The target was a tail assembly chaperone, or possibly one domain of it: MAIAINLDDLRKKHPVAKTEFVLDGITFKVPAKLPMFVALKMGDEDALQDGLREWLGADQYELFSASDISTDEFQALFEALYGAGAGESVPSVS

The starting binder was a 63-residue minibinder: SEEERDRLEILLLRFLRAFIRFIESLMEKAESEVEYEIYREIYRRASSNYERRLRRFRRRKAA

Folding the sequences together gives this model.
Amino acid sequence: MAIAINLDDLRKKHPVAKTEFVLDGITFKVPAKLPMFVALKMGDEDALQDGLREWLGADQYELFSASDISTDEFQALFEALYGAGAGESVPSVS
Amino acid sequence: SEEERDRLEILLLRFLRAFIRFIESLMEKAESEVEYEIYREIYRRASSNYERRLRRFRRRKAA
């Protein structure tokens, strides 16, 4: 997938730390903090799929989309990755 | 296929609903008015989006 913004400029100014989670035995890598561009796309009806795809990246999106993750599991994942205790807790949900 | 479209929509609704719950928790823990207002606006927009997508999905399935 081609992204319309210039990622080289963004990478030079704001390098993004990564974190991991495991789902169905597969290790996924995502930004350690929830990116603002993902948050903004959640309010845009036509951009929601793009938000998920950008959060995960194209390869991981395909693997993730094949899972049958529930809403409760997805909520627990967000809380573990980005919630109040995330910086001091193990970020894995298993 | 229609089944693949339905699976994708369900995944996106789960994603969006989980995100909304997470933002709500950030609003509760906000340490400043500026931080709270940012999360509140994100929450408002995401919630409106969820309602619109859910209504559209239900209409498609009810036809």

The site was mostly helical. A hydrophobic patch on the target, including Met42, Leu48, Leu52, Phe74 and Phe78, was bordered by polar residues such as Glu45, Asp68 and Glu79. The binder laid its first helix along the patch, with its second beside target residues 42 to 48.

All structures and binding effects were computed with a model rather than measured. Each mutant was built from and compared with the reference, the best design up to that point.

## Mutant 1

With p.Phe15Leu, p.Ala18Leu and p.Ala46Leu, predicted binding was much weaker. In the reference, binder Phe15 lay in the hydrophobic patch, Ala18 against target Phe74, Gln75 and Phe78, and Ala46 against target Met42. Enlarging the alanines may have crowded the interface, but the mutant could not be placed reliably.

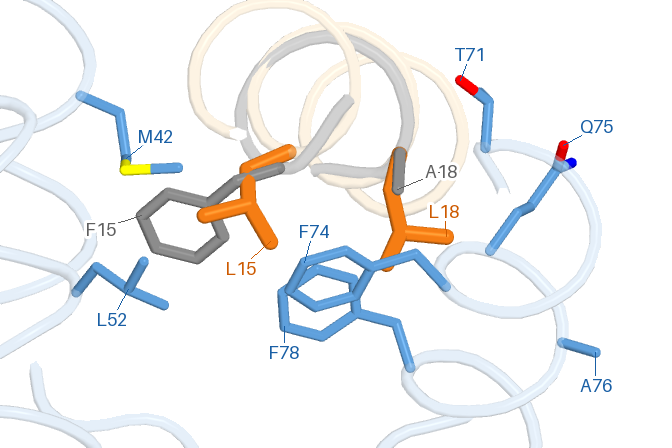
p.Phe15Leu and p.Ala18Leu overlaid on the reference pose near target Met42, Phe74 and Phe78, with old side chains gray, new ones orange and target residues blue. Throughout, dashed lines are the polar contacts of just the one model drawn; the description keeps to bonds found in a majority of the models.

## Mutant 2

Together, p.Leu12Glu, p.Arg21Glu and p.Arg45Ile were predicted to impair binding severely. Binder Leu12 had rested on target Leu48 and Gln49, and Arg21 on target Gln75, while Arg45 only grazed the surface. No dependable pose emerged, though burying a carboxylate beside Leu48 was one plausible cost.

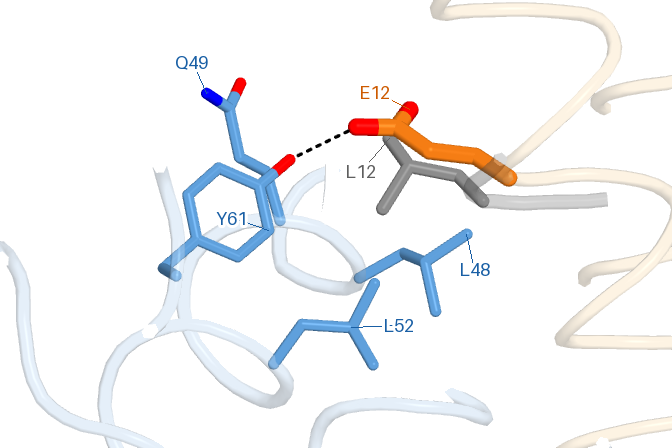
p.Leu12Glu with target Leu48, Gln49, Leu52 and Tyr61.

## Mutant 3

The mutant carrying p.Leu12Tyr, p.Arg17Lys and p.Asn49Arg was predicted to bind far more weakly. Binder Asn49 had hydrogen-bonded to the backbone of target Met42, a short reach that a long arginine might not reproduce. With the new pose uncertain, changes at positions 12 and 17 were equally open to suspicion.

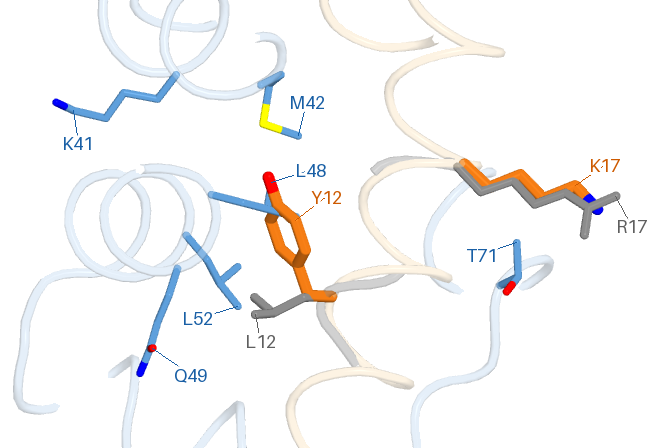
p.Leu12Tyr and p.Arg17Lys overlaid on the reference pose near target Leu48, Gln49 and Thr71.

## Mutant 4

The pair p.Arg14Leu and p.Arg56Ile was predicted to diminish binding sharply. Binder Arg14 had formed a salt bridge with target Asp68 and a hydrogen bond to the Ile69 backbone; leucine could make neither, and just leaned on target Thr71 and Phe74. Binder Ile56 gave up a salt bridge to target Glu45. Either loss could have mattered.

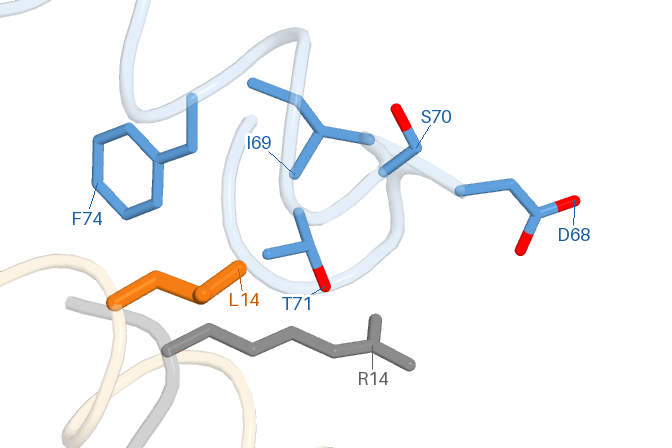
p.Arg14Leu with target Asp68, Ile69, Thr71 and Phe74.

## Mutant 5

After p.Ser25Lys and p.Ala46Met, predicted binding was essentially unchanged. Binder Lys25 replaced a hydrogen bond to target Glu79 with a salt bridge, and Met46 met target Met42 as alanine had. Packing gained and lost elsewhere may have balanced out. The starting design remained the reference.

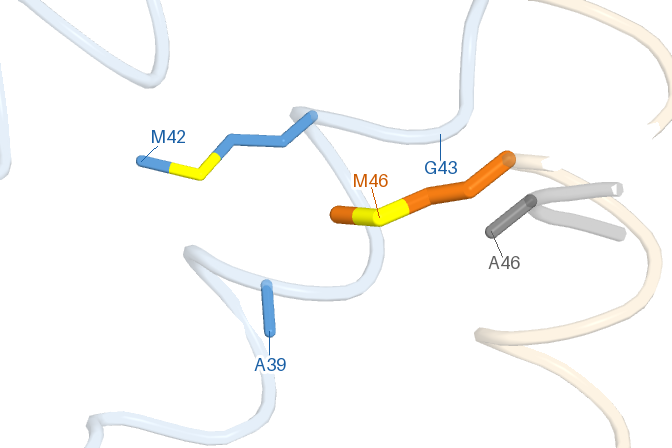
p.Ala46Met with target Ala39, Met42 and Gly43.

## Mutant 6

Predicted binding was greatly reduced by p.Leu12Met, p.Ala18His and p.Lys29Leu. As in mutant 1, a larger side chain replaced binder Ala18, suggesting little room against target Phe74 and Phe78. That remained an inference, since three positions changed and the model found no convincing arrangement.

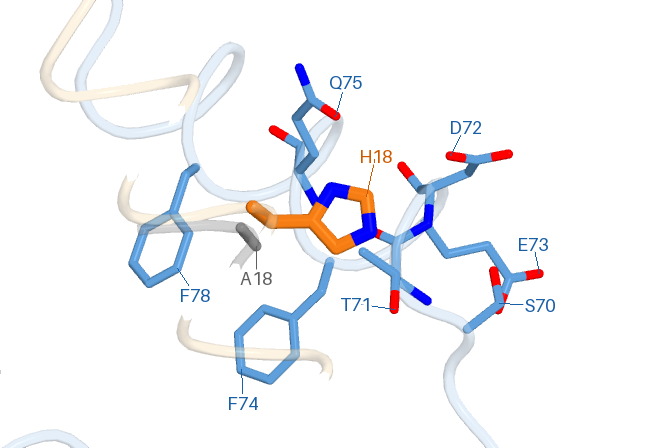
p.Ala18His overlaid on the reference pose near target Phe74, Gln75 and Phe78.

## Mutant 7

Combining p.Leu8Arg, p.Leu11Phe and p.Phe15Leu was predicted to improve binding. Binder Leu8 had merely touched target Gln49; arginine hydrogen-bonded to it and to Ser65 and formed a salt bridge with Glu62, despite the like charge of target Arg53 nearby.

Binder Phe11 kept target Phe64 and Ser65, left Leu52, and reached Ile69 and Phe74. The smaller Leu15 still met target Met42, Leu52 and Phe74, so moving the ring from position 15 to 11 may have filled the patch better. Leu15 alone probably did not explain mutant 1. This mutant became the reference.

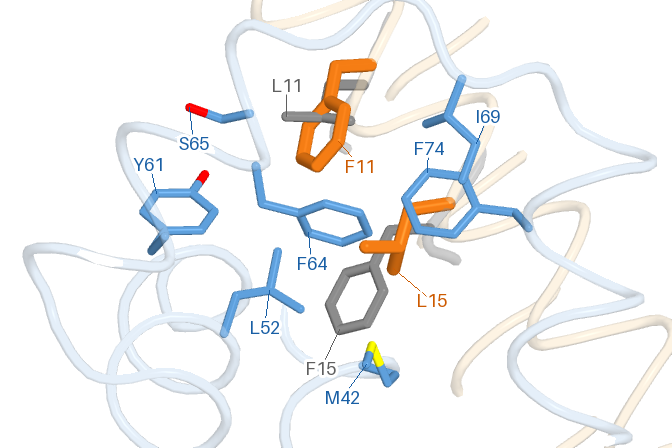
p.Phe15Leu and p.Leu11Phe with target Met42, Leu52, Phe64, Ile69 and Phe74.

## Mutant 8

With p.Glu35Ser, p.Ile38Phe and p.Ala46Val, predicted binding was stronger. Binder Phe38 settled against target Met36, which isoleucine had only brushed, and aromatic rings generally pair well with methionine. Binder Val46 stayed on target Met42, while position 35 had no lasting contact before or after. Added hydrophobic packing was a likely explanation, and all three mutations entered the reference.

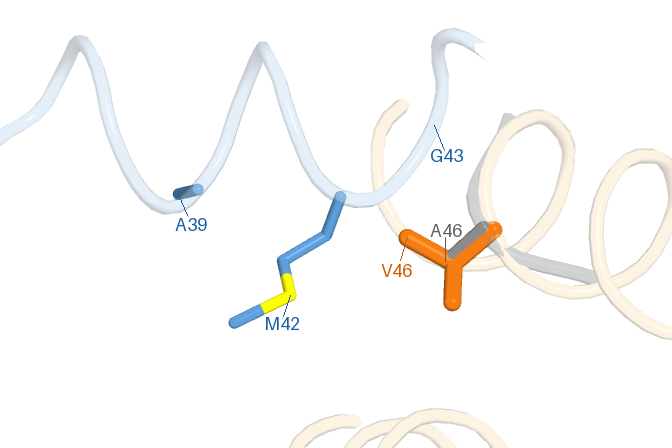
p.Ala46Val with target Ala39, Met42 and Gly43.

## Mutant 9

Introducing p.Arg14Lys, p.Arg21Tyr and p.Tyr39Leu left predicted binding about the same. Binder Lys14 preserved the positive charge and the hydrogen bond to the target Ile69 backbone. Binder Tyr21 traded a salt bridge with target Asp72 for packing on Thr71, keeping Gln75, and Leu39 hardly reached the target. None was carried forward.

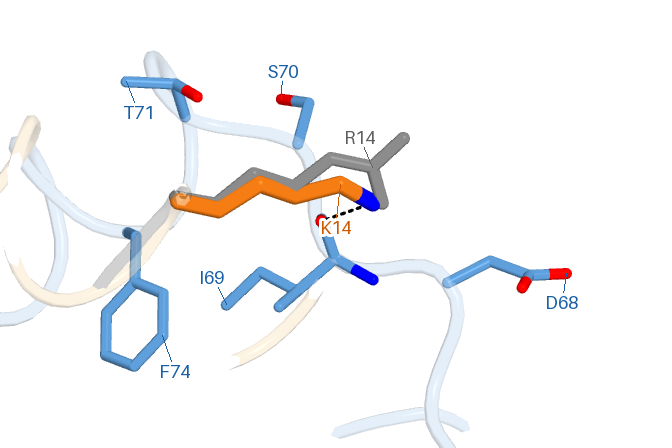
p.Arg14Lys with target Asp68, Ile69 and Ser70.

## Mutant 10

The set p.Leu15Phe, p.Arg17Lys and p.Phe22Arg was predicted to impair binding heavily. Binder Phe22 had covered target Phe78, Glu79, Tyr82 and Gly83. Arginine made polar links to Glu79 and Gly83 but abandoned the aromatic pair, probably a poor exchange. Binder Lys17 kept target Thr71, and Phe15 regained contacts, although it may have competed for space with Phe11.

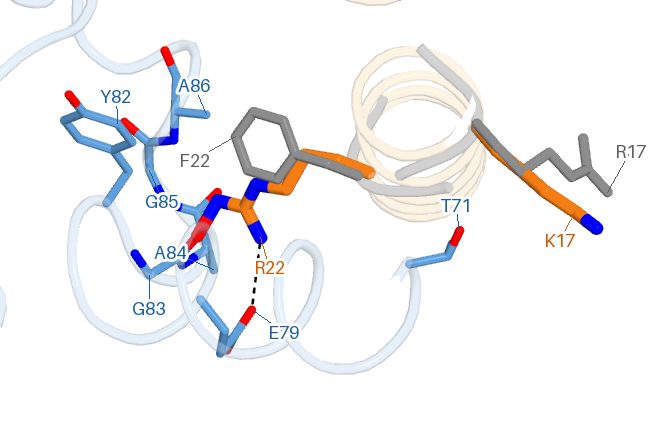
p.Phe22Arg and p.Arg17Lys with target Thr71, Glu79, Tyr82 and Gly83.

## Mutant 11

Predicted binding was far weaker with p.Arg8Tyr, p.Phe22Pro and p.Arg52Asn, and no trustworthy pose was obtained. The mutations removed the charges that binder Arg8 and Arg52 had offered target Glu62 and Glu45, along with the Phe22 ring. Proline, lacking a backbone amide hydrogen, could also have disrupted the first helix.

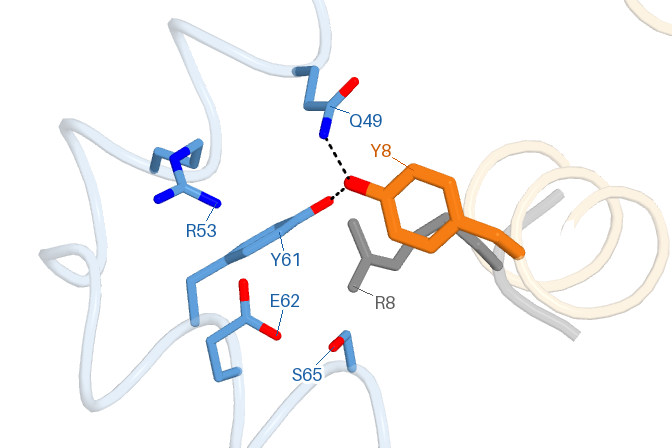
p.Arg8Tyr with target Gln49, Arg53, Glu62 and Ser65.

## Mutant 12

The mutant with p.Leu12Tyr, p.Arg17Lys and p.Asn49Val was predicted to bind more weakly. Binder Tyr12 packed against target Leu48 and Leu52 and hydrogen-bonded to Tyr61, while Lys17 stayed on target Thr71. Binder Val49, however, lost the hydrogen bond to the target Met42 backbone, and binder Arg53 lost its own to the Glu45 backbone. These polar losses may have outweighed the new contacts.

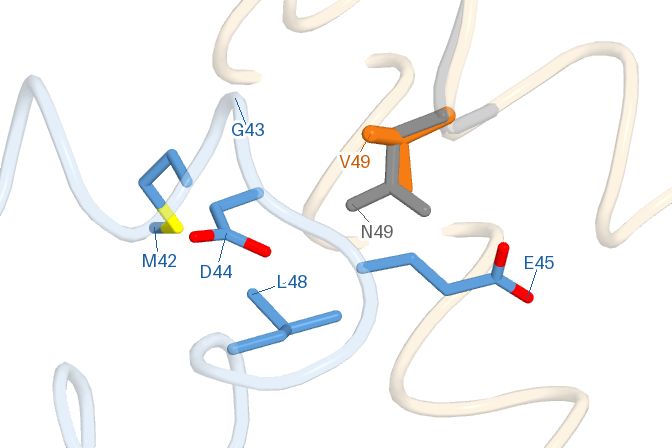
p.Asn49Val with target Met42, Gly43, Asp44 and Glu45.

## Mutant 13

With p.Lys29Arg and p.Arg56Leu, predicted binding was effectively unchanged, and the reference stood. Binder Arg29 gained a salt bridge to target Glu79 and a hydrogen bond to the Gly83 backbone, while Leu56 lost the bridge to target Glu45. Either these offset each other or both mattered little; the latter would point to position 14 as the main problem in mutant 4.

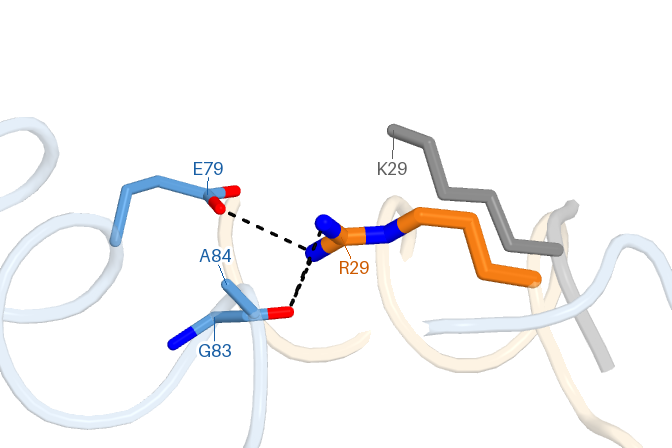
p.Lys29Arg with target Glu79, Gly83 and Ala84.

## Mutant 14

Together, p.Leu12Val, p.Arg14His and p.Arg45Ile were predicted to diminish binding greatly. Valine is shorter than leucine and less comfortable in a helix, while histidine lacks the reach and reliable charge that binder Arg14 brought to the target loop around Ile69. Without a credible pose, neither explanation could be checked.

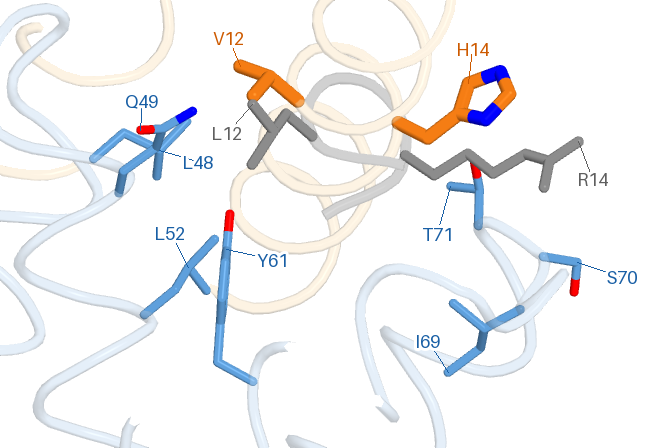
p.Arg14His and p.Leu12Val with target Leu48, Gln49, Ile69 and Ser70.

## Mutant 15

The pair p.Ala18Gly and p.Arg21Tyr was predicted to boost binding. Binder Gly18 only skimmed the surface that alanine had pressed against, and Tyr21 lay on target Thr71 and Gln75. Binder Arg14 gained contact with target Phe74, and Leu15 with target Phe78, although Arg14 lost its hydrogen bond to Ile69.

Tyr21 had brought no net gain in mutant 9, so glycine may have helped by letting the helix settle closer, but neither mutation was tested alone. Both joined the reference.

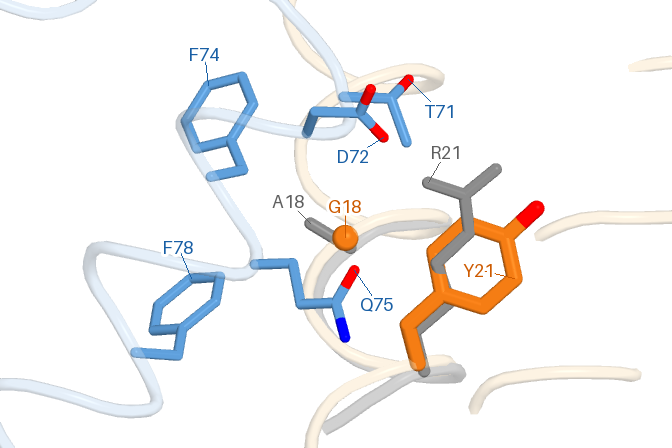
p.Ala18Gly and p.Arg21Tyr with target Thr71, Phe74, Gln75 and Phe78.

## Mutant 16

Predicted binding was drastically reduced with p.Leu16Tyr, p.Phe19Met and p.Phe22Met. Binder Leu16, Phe19 and Phe22 had formed a hydrophobic strip across target Leu48, Met42, Leu34, Phe78 and Tyr82. Flexible methionines may have replaced the rings poorly, or tyrosine may have been too large; the pose was too uncertain to tell.

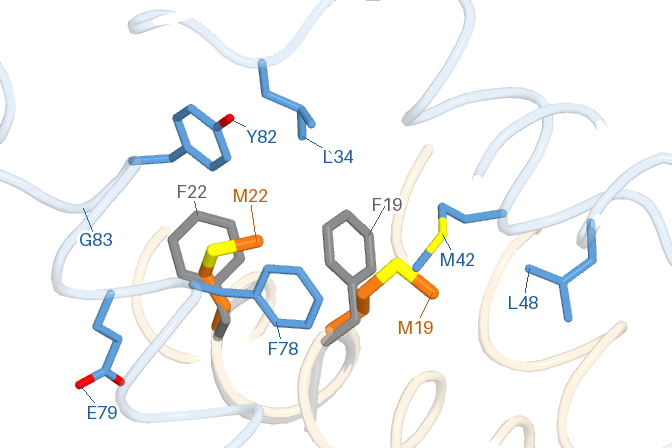
p.Phe22Met and p.Phe19Met overlaid on the reference pose near target Leu34, Met42, Phe78 and Tyr82.

## Mutant 17

With p.Leu16Trp, p.Arg52Lys and p.Arg56His, the binder was predicted to bind much more weakly. Binder Trp16 kept target Leu48 but exchanged Met42 for Glu45, and neither Lys52 nor His56 retained a salt bridge to target Glu45. Binder Arg8 also lost its hydrogen bonds, perhaps because the bulky indole shifted the helix.

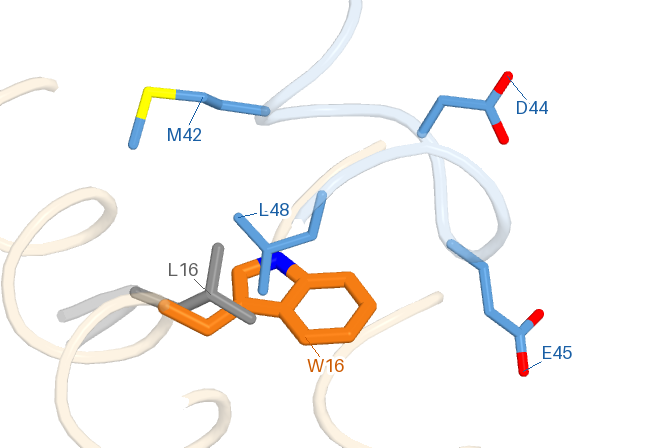
p.Leu16Trp with target Met42, Asp44, Glu45 and Leu48.

## The final design

Mutant 15 was the best overall, with a confidently modelled interface and far stronger predicted binding than the start. It carried p.Leu8Arg, p.Leu11Phe, p.Phe15Leu, p.Ala18Gly, p.Arg21Tyr, p.Glu35Ser, p.Ile38Phe and p.Ala46Val.

Its sequence was: SEEERDRREIFLLRLLRGFIYFIESLMEKAESEVSYEFYREIYRRVSSNYERRLRRFRRRKAA

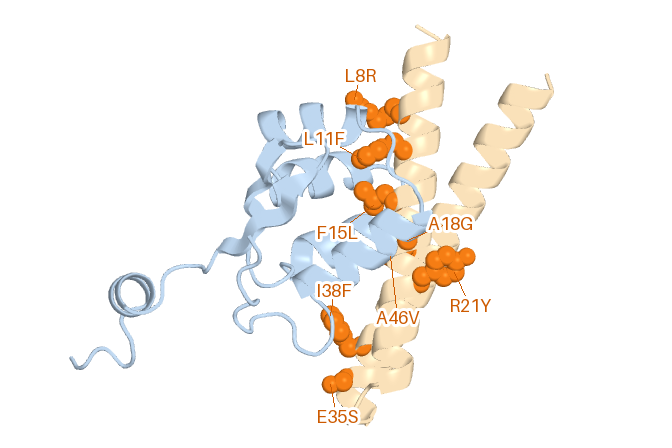
The final complex, with the target pale blue, the binder pale orange and side chains differing from the start as orange spheres.

Because mutations came in groups, preferences at single positions remained inferences. The predictions favored a hydrophobic face on the binder's first helix: phenylalanine at 11, 19 and 22 and leucine at 12, 15 and 16, covering target Met42, Leu48, Leu52, Phe64, Phe74, Phe78 and Tyr82. They also favored a tiny residue at 18, paired with Tyr21, and Phe38 and Val46 against target Met36 and Met42.

Around that core, they favored Arg8 beside target Gln49 and Ser65, a long positive side chain at 14 near target Asp68, Asn49 bonded to the target Met42 backbone, and arginine facing target Glu45, with Arg56 apparently replaceable. Extra salt bridges to target Glu79 brought no net predicted gain. The changes to avoid, judging by the mutants with weaker predicted binding, were bulk at binder positions 16 and 18, replacement of Leu12 or Asn49, loss of the charge at 14, and removal of the ring at 22.